# Mutating a minibinder against a Hermetia illucens protein

The target is the farnesoic acid O-methyl transferase domain-containing protein from Hermetia illucens, possibly just one domain of it.

Target sequence: MSKLATCNEFVTDSKECEHYFPLDYMKNYRSEKYSLYFKLYVFSYHDANLVLSNTKSGADCRVVIGGWSNTLSVLHCNGKDLDKTSIKNITSPMWPIPVVIRQTVCGWLDISIPGIAEPLLTANVGNLNFNYICLFAYGSTNRWFYNCTEEEDNFYESRSNNCTIFSEFRRIEGSQTKKQSDNCNN

Starting design: MISEEEKREIAEAVDEHYDEMMENGDDDEDFSKAIEIQVGAAFSFMGDTVEAGKEFGREVAEEVIRRKNQ

Here is the predicted structure of the unmutated complex.
Amino acid sequence: MSKLATCNEFVTDSKECEHYFPLDYMKNYRSEKYSLYFKLYVFSYHDANLVLSNTKSGADCRVVIGGWSNTLSVLHCNGKDLDKTSIKNITSPMWPIPVVIRQTVCGWLDISIPGIAEPLLTANVGNLNFNYICLFAYGSTNRWFYNCTEEEDNFYESRSNNCTIFSEFRRIEGSQTKKQSDNCNN
Amino acid sequence: MISEEEKREIAEAVDEHYDEMMENGDDDEDFSKAIEIQVGAAFSFMGDTVEAGKEFGREVAEEVIRRKNQ
Repeated sequence: MSKLATCNEFVTDSKECEHYFPLDYMKNYRSEKYSLYFKLYVFSYHDANLVLSNTKSGADCRVVIGGWSNTLSVLHCNGKDLDKTSIKNITSPMWPIPVVIRQTVCGWLDISIPGIAEPLLTANVGNLNFNYICLFAYGSTNRWFYNCTEEEDNFYESRSNNCTIFSEFRRIEGSQTKKQSDNCNN
Repeated sequence: MISEEEKREIAEAVDEHYDEMMENGDDDEDFSKAIEIQVGAAFSFMGDTVEAGKEFGREVAEEVIRRKNQ
């Protein structure tokens, strides 16, 4: 719980997007593979909802996590359901559920939850460019946490653990990053 | 690493979550799957691994199911 004290908190029960946050002001990790990469945490009984948009008033993609009384998750972009997953009871009001959002430079958008091996929702969204995120709800109060300080020891894997943060940064920044795994048609 | 006190708090919350899920029409299999996923994710937030969380979640869920079905 002390990690949540490092985060910004946003609490909402609104069923519509009312507050857009610029993604440039979040801890968004960009690289030659990813145009978007950041993490949120949420406490919710159901319907942990968000929008990714190019503008402050748009809704280019809508993501419903644990909709329909926590039974179905949907990725809806440009008027179409691009993916859905019927894993029940994926959100919880009892503990923070991490939500990882990534977009590859080739347009693959992933919504992942670390307890699930595959992305919860994934689709190619083409050249959609997201500058804003809106966090909202439907029928429950959601507590969102963002911009949290992540410790090296909290990286799952590997971690680099990093025995030090400098080692981890060098490996991430270094040109030693293998390129073969970032093929846009993967 | 998650502490023993934190594990106890999670196990207590899981027990309460069972009653809520059954009231909503879920069954024991739904419960076991949900707890494994949720606790795996929660462990990762608390500085442990997803796999350790999944293992603990499975153990707690099995114990809760056993006690609730006595």

The starting design is a 70-residue minibinder with three helices, and the prediction finds no reliable way to seat it on the target. Every structure and binding effect described here is computed, not measured. Each mutant is built from the incumbent, the best design so far, and compared with it. Mutations always refer to binder residues.

## 1. V14M+M21A+A42T

Val14 and Met21 lie in the binder's first helix and Ala42 in its second. Without a reliable pose, none has a known partner.

The mutant ranks worse, and the starting design stays. The placement is still uncertain, so contacts cannot explain the decline, and the three mutations cannot be judged separately.

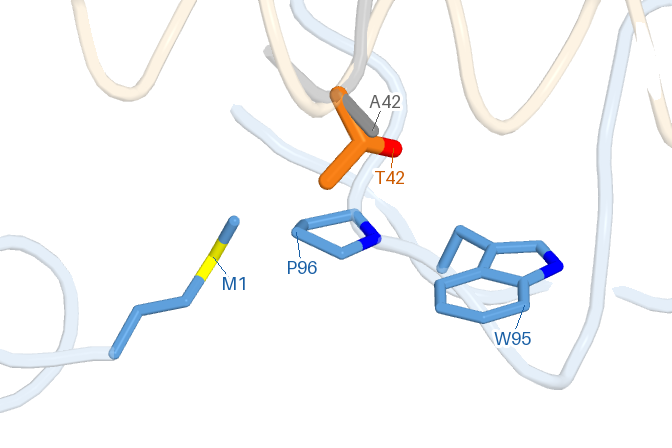
A42T near target Met1, Trp95 and Pro96, with the old side chain in gray, the new one in orange and target residues in blue. Each close-up shows one of several predicted models, with close polar atoms joined by dashes; the discussion ignores those that don't recur across predictions.

## 2. E16V

Glu16, in the first helix and with no assignable contact, becomes a small, branched hydrophobic residue.

The score is essentially unchanged, and the mutation is not kept. Removing this charge is not enough by itself to settle the binder onto the target.

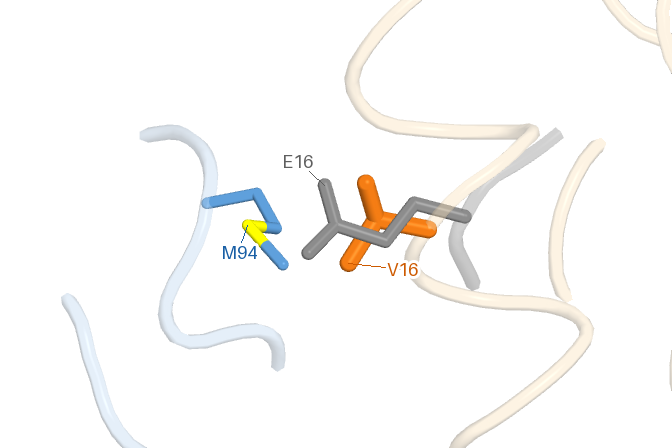
E16V beside target Met94.

## 3. E20W+G47L+V50W

Large hydrophobic side chains replace Glu20 in the first helix, Gly47 in the loop after the second, and Val50 in the third. None of the old residues has a dependable contact.

This mutant is inferior by the score and is dropped. It too lacks a trustworthy pose, leaving no structural explanation beyond the observation that this added bulk does not anchor it.

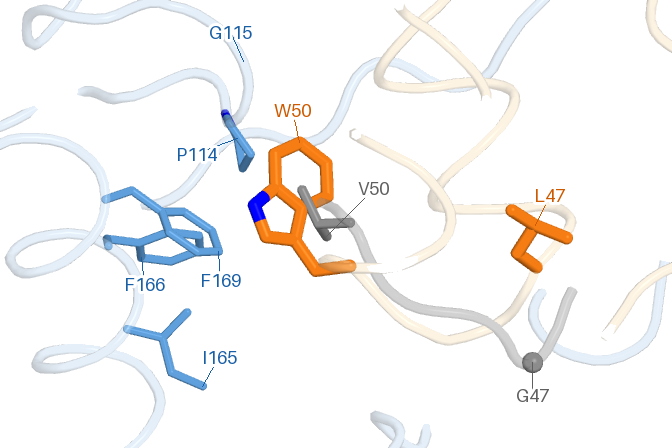
V50W and G47L, with the old binder laid onto the new pose, shown with target Pro114, Gly115, Ile165, Phe166 and Phe169.

## 4. A13L+E16V+V39L

Ala13 and Glu16 in the first helix and Val39 in the second all become more hydrophobic. None has an established partner in the incumbent.

Predicted affinity increases sharply, and this mutant becomes the incumbent. The binder now has a defined position: Leu13 packs against target Met94 and Trp95, Val16 against Met94, and Leu39 against Trp95.

The likely reason is that the new side chains form a nonpolar patch that shields these two hydrophobic loop residues from water. E16V did nothing alone, so at least one leucine appears necessary, but the credit cannot be divided further.

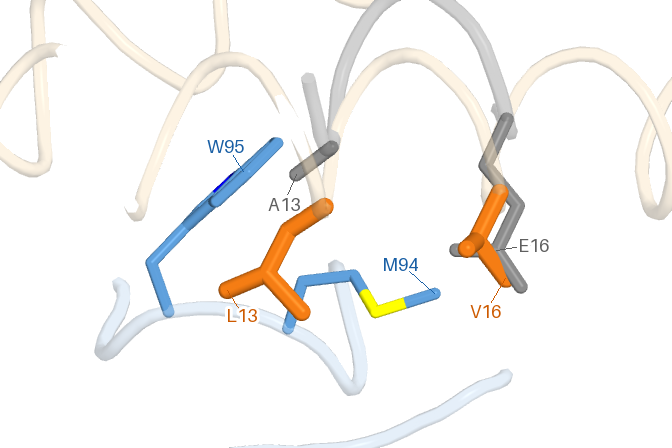
A13L and E16V with target Met94 and Trp95.

## 5. A41L

Ala41, in the second helix, only grazes target Pro98, Ile113 and Pro114. Leucine extends it by three carbons.

Computed binding goes down steeply, and Ala41 stays. The mutant can no longer be placed with confidence. The light contact probably reflects a tight gap, where a methyl group fits but leucine pushes the helix away.

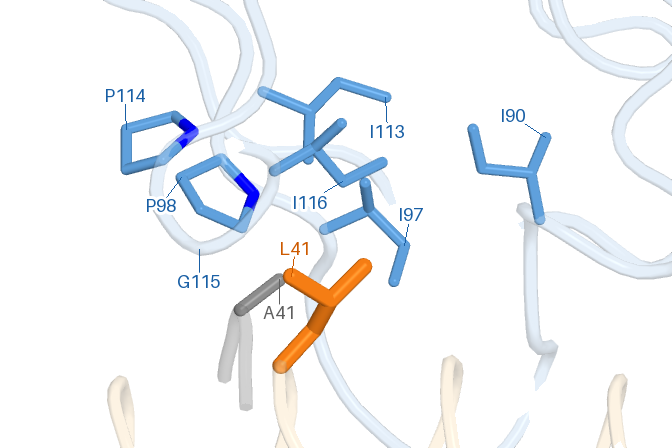
A41L among target Ile90, Ile97, Pro98, Ile113, Pro114, Gly115 and Ile116.

## 6. D26E

Asp26, in the loop between the first two helices, forms a salt bridge with target Lys88. Glutamate carries the same charge on a longer arm.

The mutant ranks level with the incumbent and is not adopted. Glu26 keeps the salt bridge. Elsewhere, binder Ala41 gains packing on target Ile116, while binder His17 and Val50 lose theirs on target Trp95 and Pro114, respectively. The flexible lysine can apparently reach either acid.

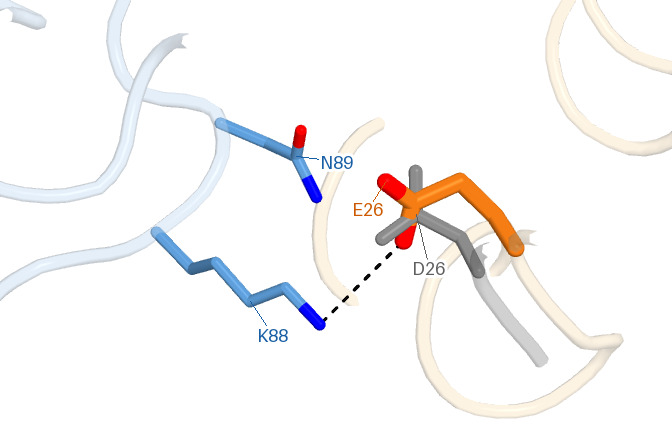
D26E with target Lys88 and Asn89.

## 7. V14F+G40V+K54N

Val14 rests against target Trp95, and Gly40 in the second helix lightly brushes target Pro114. Lys54, in the third helix, packs on target Gly115 and hydrogen-bonds to its backbone.

The mutant ranks far worse and is discarded. No reliable pose remains. Crowding at position 14 or 40 is plausible, as is the shorter reach of Asn54, but this combination cannot distinguish them.

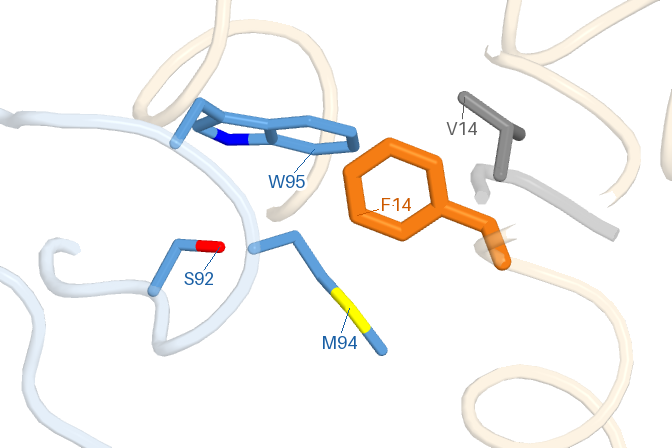
V14F, with the mutant laid onto the earlier design's pose, near target Ser92, Met94 and Trp95.

## 8. F45L

Phe45, in the second helix, packs against target Lys3, Leu4, Tyr41 and Pro96. Leucine keeps the position hydrophobic but removes the ring.

Predicted affinity decreases greatly, so Phe45 is retained. Leu45 touches the same residues, and the identity of its partners therefore does not explain the loss. A broad, flat ring may fill this site better, since aromatic faces pack well against proline and tyrosine.

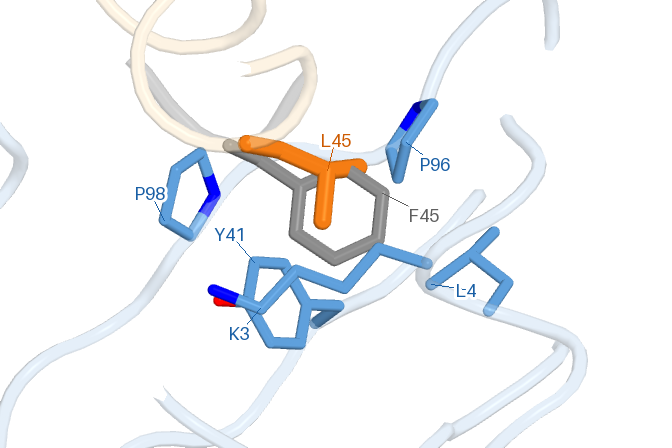
F45L with target Lys3, Leu4, Tyr41, Pro96 and Pro98.

## 9. V14Y

Val14, which packs on target Trp95, is replaced by a large aromatic residue, with no other change.

By the score this mutant is far inferior, and the incumbent stands. The pose again becomes uncertain. There is probably no room for a ring beside Trp95, which suggests that Phe14 could have contributed to the decline in mutant 7.

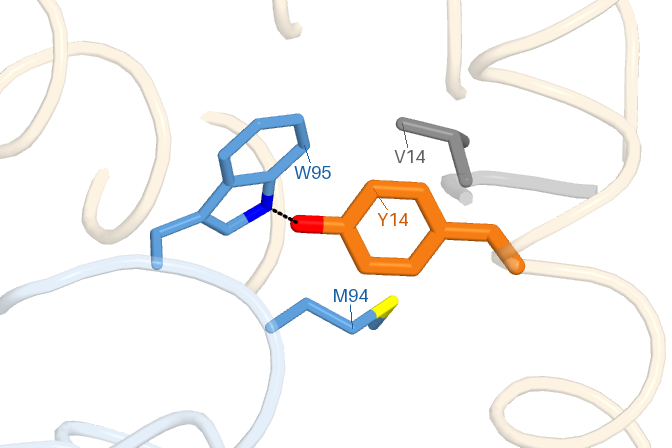
V14Y near target Met94 and Trp95.

## 10. V14A

The same valine, lying against target Trp95, is trimmed to a methyl group.

Computed binding goes up, and V14A joins the three mutations already in the incumbent. Ala14 makes only glancing contact with Trp95, but binder His17 gains a hydrogen bond to target Ser92, and binder Glu20 now packs on target Tyr45.

A smaller side chain seems to let the first helix settle more favorably against the target. That reading also fits the poor results with tyrosine and phenylalanine here.

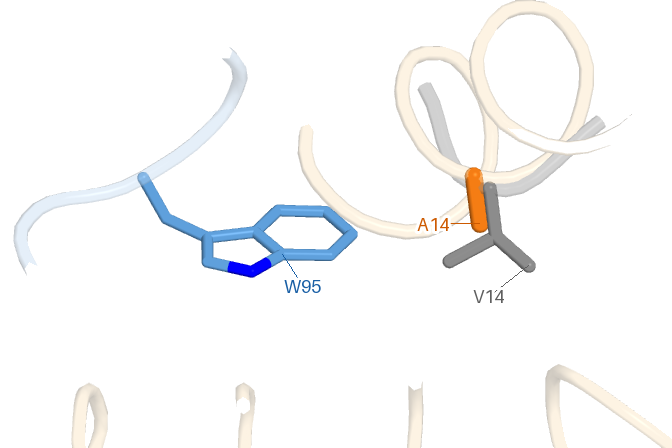
V14A beside target Trp95.

## 11. K54Q

Lys54 lies against target Gly115 and donates a hydrogen bond to its backbone. Glutamine is polar too, but shorter and uncharged.

Predicted affinity holds steady, and the incumbent keeps its lysine. Gln54 loses the hydrogen bond and only skims Gly115, while binder Asp26 gains a hydrogen bond to target Asn89. Either the lysine's bond is worth little or the new one offsets it.

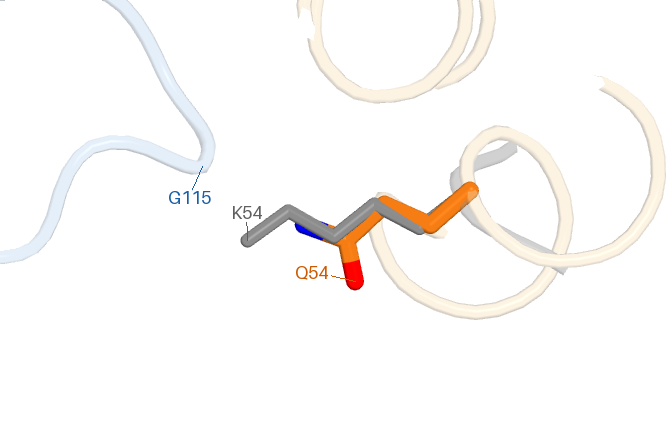
K54Q beside target Gly115.

## 12. L13Q

Leu13 packs on both Met94 and Trp95 of the target. Glutamine is similar in size but ends in a polar amide.

The mutant ranks worse, and Leu13 stays. Gln13 still reaches Met94 but loses Trp95, and binder Glu20 no longer packs on target Tyr45. An amide is probably a poorer cover for this nonpolar patch, which supports a role for Leu13 in mutant 4.

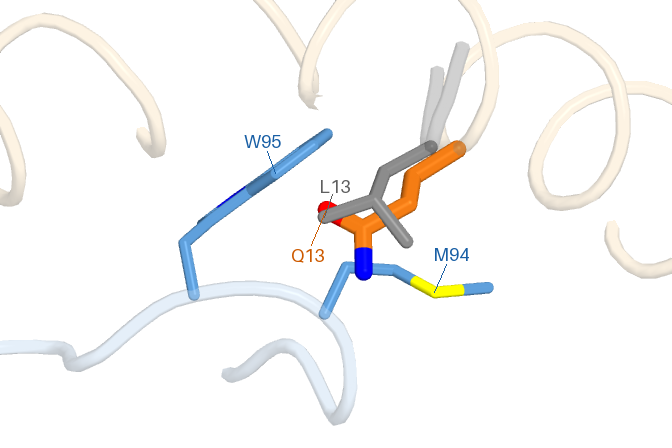
L13Q with target Met94 and Trp95.

## 13. Q38S

Gln38, in the second helix, hydrogen-bonds to the backbone of target Asn89 and Thr91, and also to Ser92 and Trp95. It packs against Ser92, Trp95 and Ile97 as well. Serine is polar but much shorter.

Computed binding goes down heavily, and the mutation is not kept. The binder loses its well-defined placement. Glutamine's amide can donate and accept hydrogen bonds at once, and a short hydroxyl side chain probably cannot reach or replace that network.

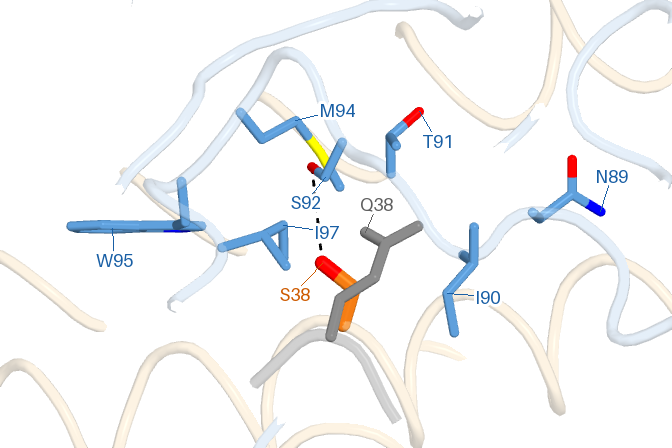
Q38S with target Asn89, Ile90, Thr91, Ser92, Met94, Trp95 and Ile97.

## 14. E20L

Binder Glu20 packs against target Tyr45 and hydrogen-bonds to it. Leucine offers similar bulk with no polar group.

The ranking hardly moves, so Glu20 remains. Leu20 keeps the packing without the hydrogen bond. That bond may add little, or the extra nonpolar surface may compensate for it.

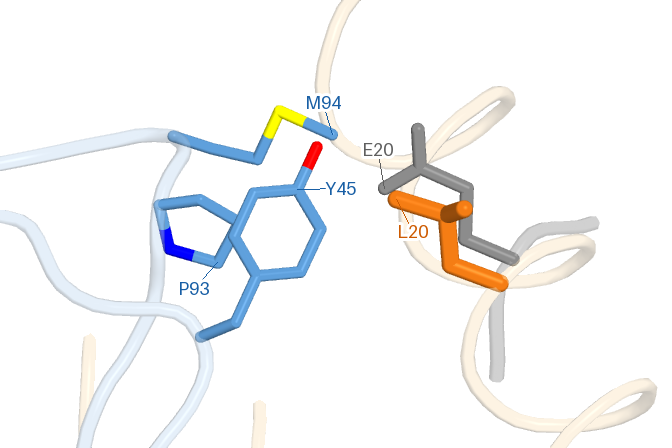
E20L with target Tyr45, Pro93 and Met94.

## 15. E6D+H17E+S44V

In the first helix, Glu6 hydrogen-bonds to the backbone of target Met1, while His17 hydrogen-bonds to target Ser92 and packs on Met94 and Trp95. Ser44, in the second helix, is in faint contact with target Pro98 and Pro114.

Predicted affinity decreases, and the incumbent is unchanged. Asp6 loses the hydrogen bond and only brushes Met1. Glu17 keeps the Ser92 bond and Met94 packing but loses Trp95, and Val44 packs on Pro114. The lost contacts may outweigh the firmer one, though no single mutation can be blamed.

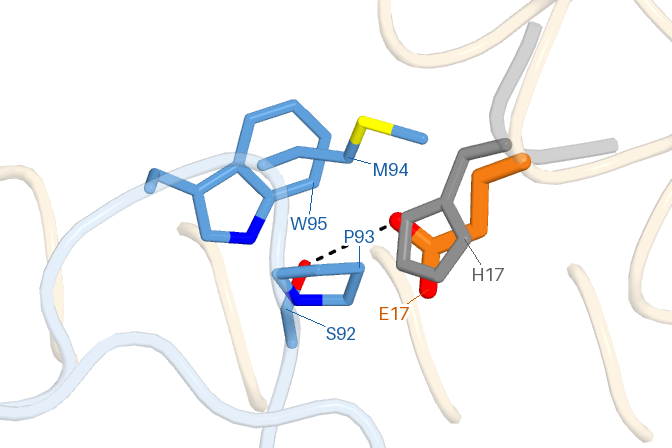
H17E with target Ser92, Pro93, Met94 and Trp95.

## The final design

The best design overall is mutant 10, which carries A13L+V14A+E16V+V39L. It ranks far better than the start and has a confidently predicted interface.

Final design: MISEEEKREIAELADVHYDEMMENGDDDEDFSKAIEIQLGAAFSFMGDTVEAGKEFGREVAEEVIRRKNQ

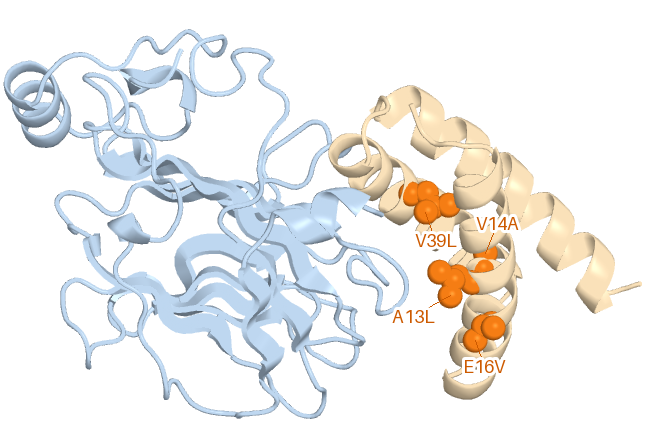
The whole final complex, with the target in pale blue, the binder in pale orange and side chains that differ from the start as orange spheres.

## What this target wants from a binder

The predictions favor a hydrophobic cradle around target Met94 and Trp95. Binder Leu13 and His17 touch both, Val16 covers Met94, and Ile10, Ile35, Leu39 and Ala42 surround Trp95. Position 13 does better with leucine than with polar glutamine.

Two further anchors stand out: a long amide at binder position 38 to hydrogen-bond along the target loop from Asn89 to Trp95, and an aromatic ring at binder position 45 against target Lys3, Leu4, Tyr41 and Pro96.

The polar contacts around the rim appear more forgiving. Binder Asp30 pairs with target Lys88 in the final model, and E20L, D26E and K54Q each leave computed binding about the same.

The predictions argue against shortening Gln38, removing the ring of Phe45, or adding bulk where the fit seems tight. At binder positions 14 and 41, alanine is the best of the residues tried.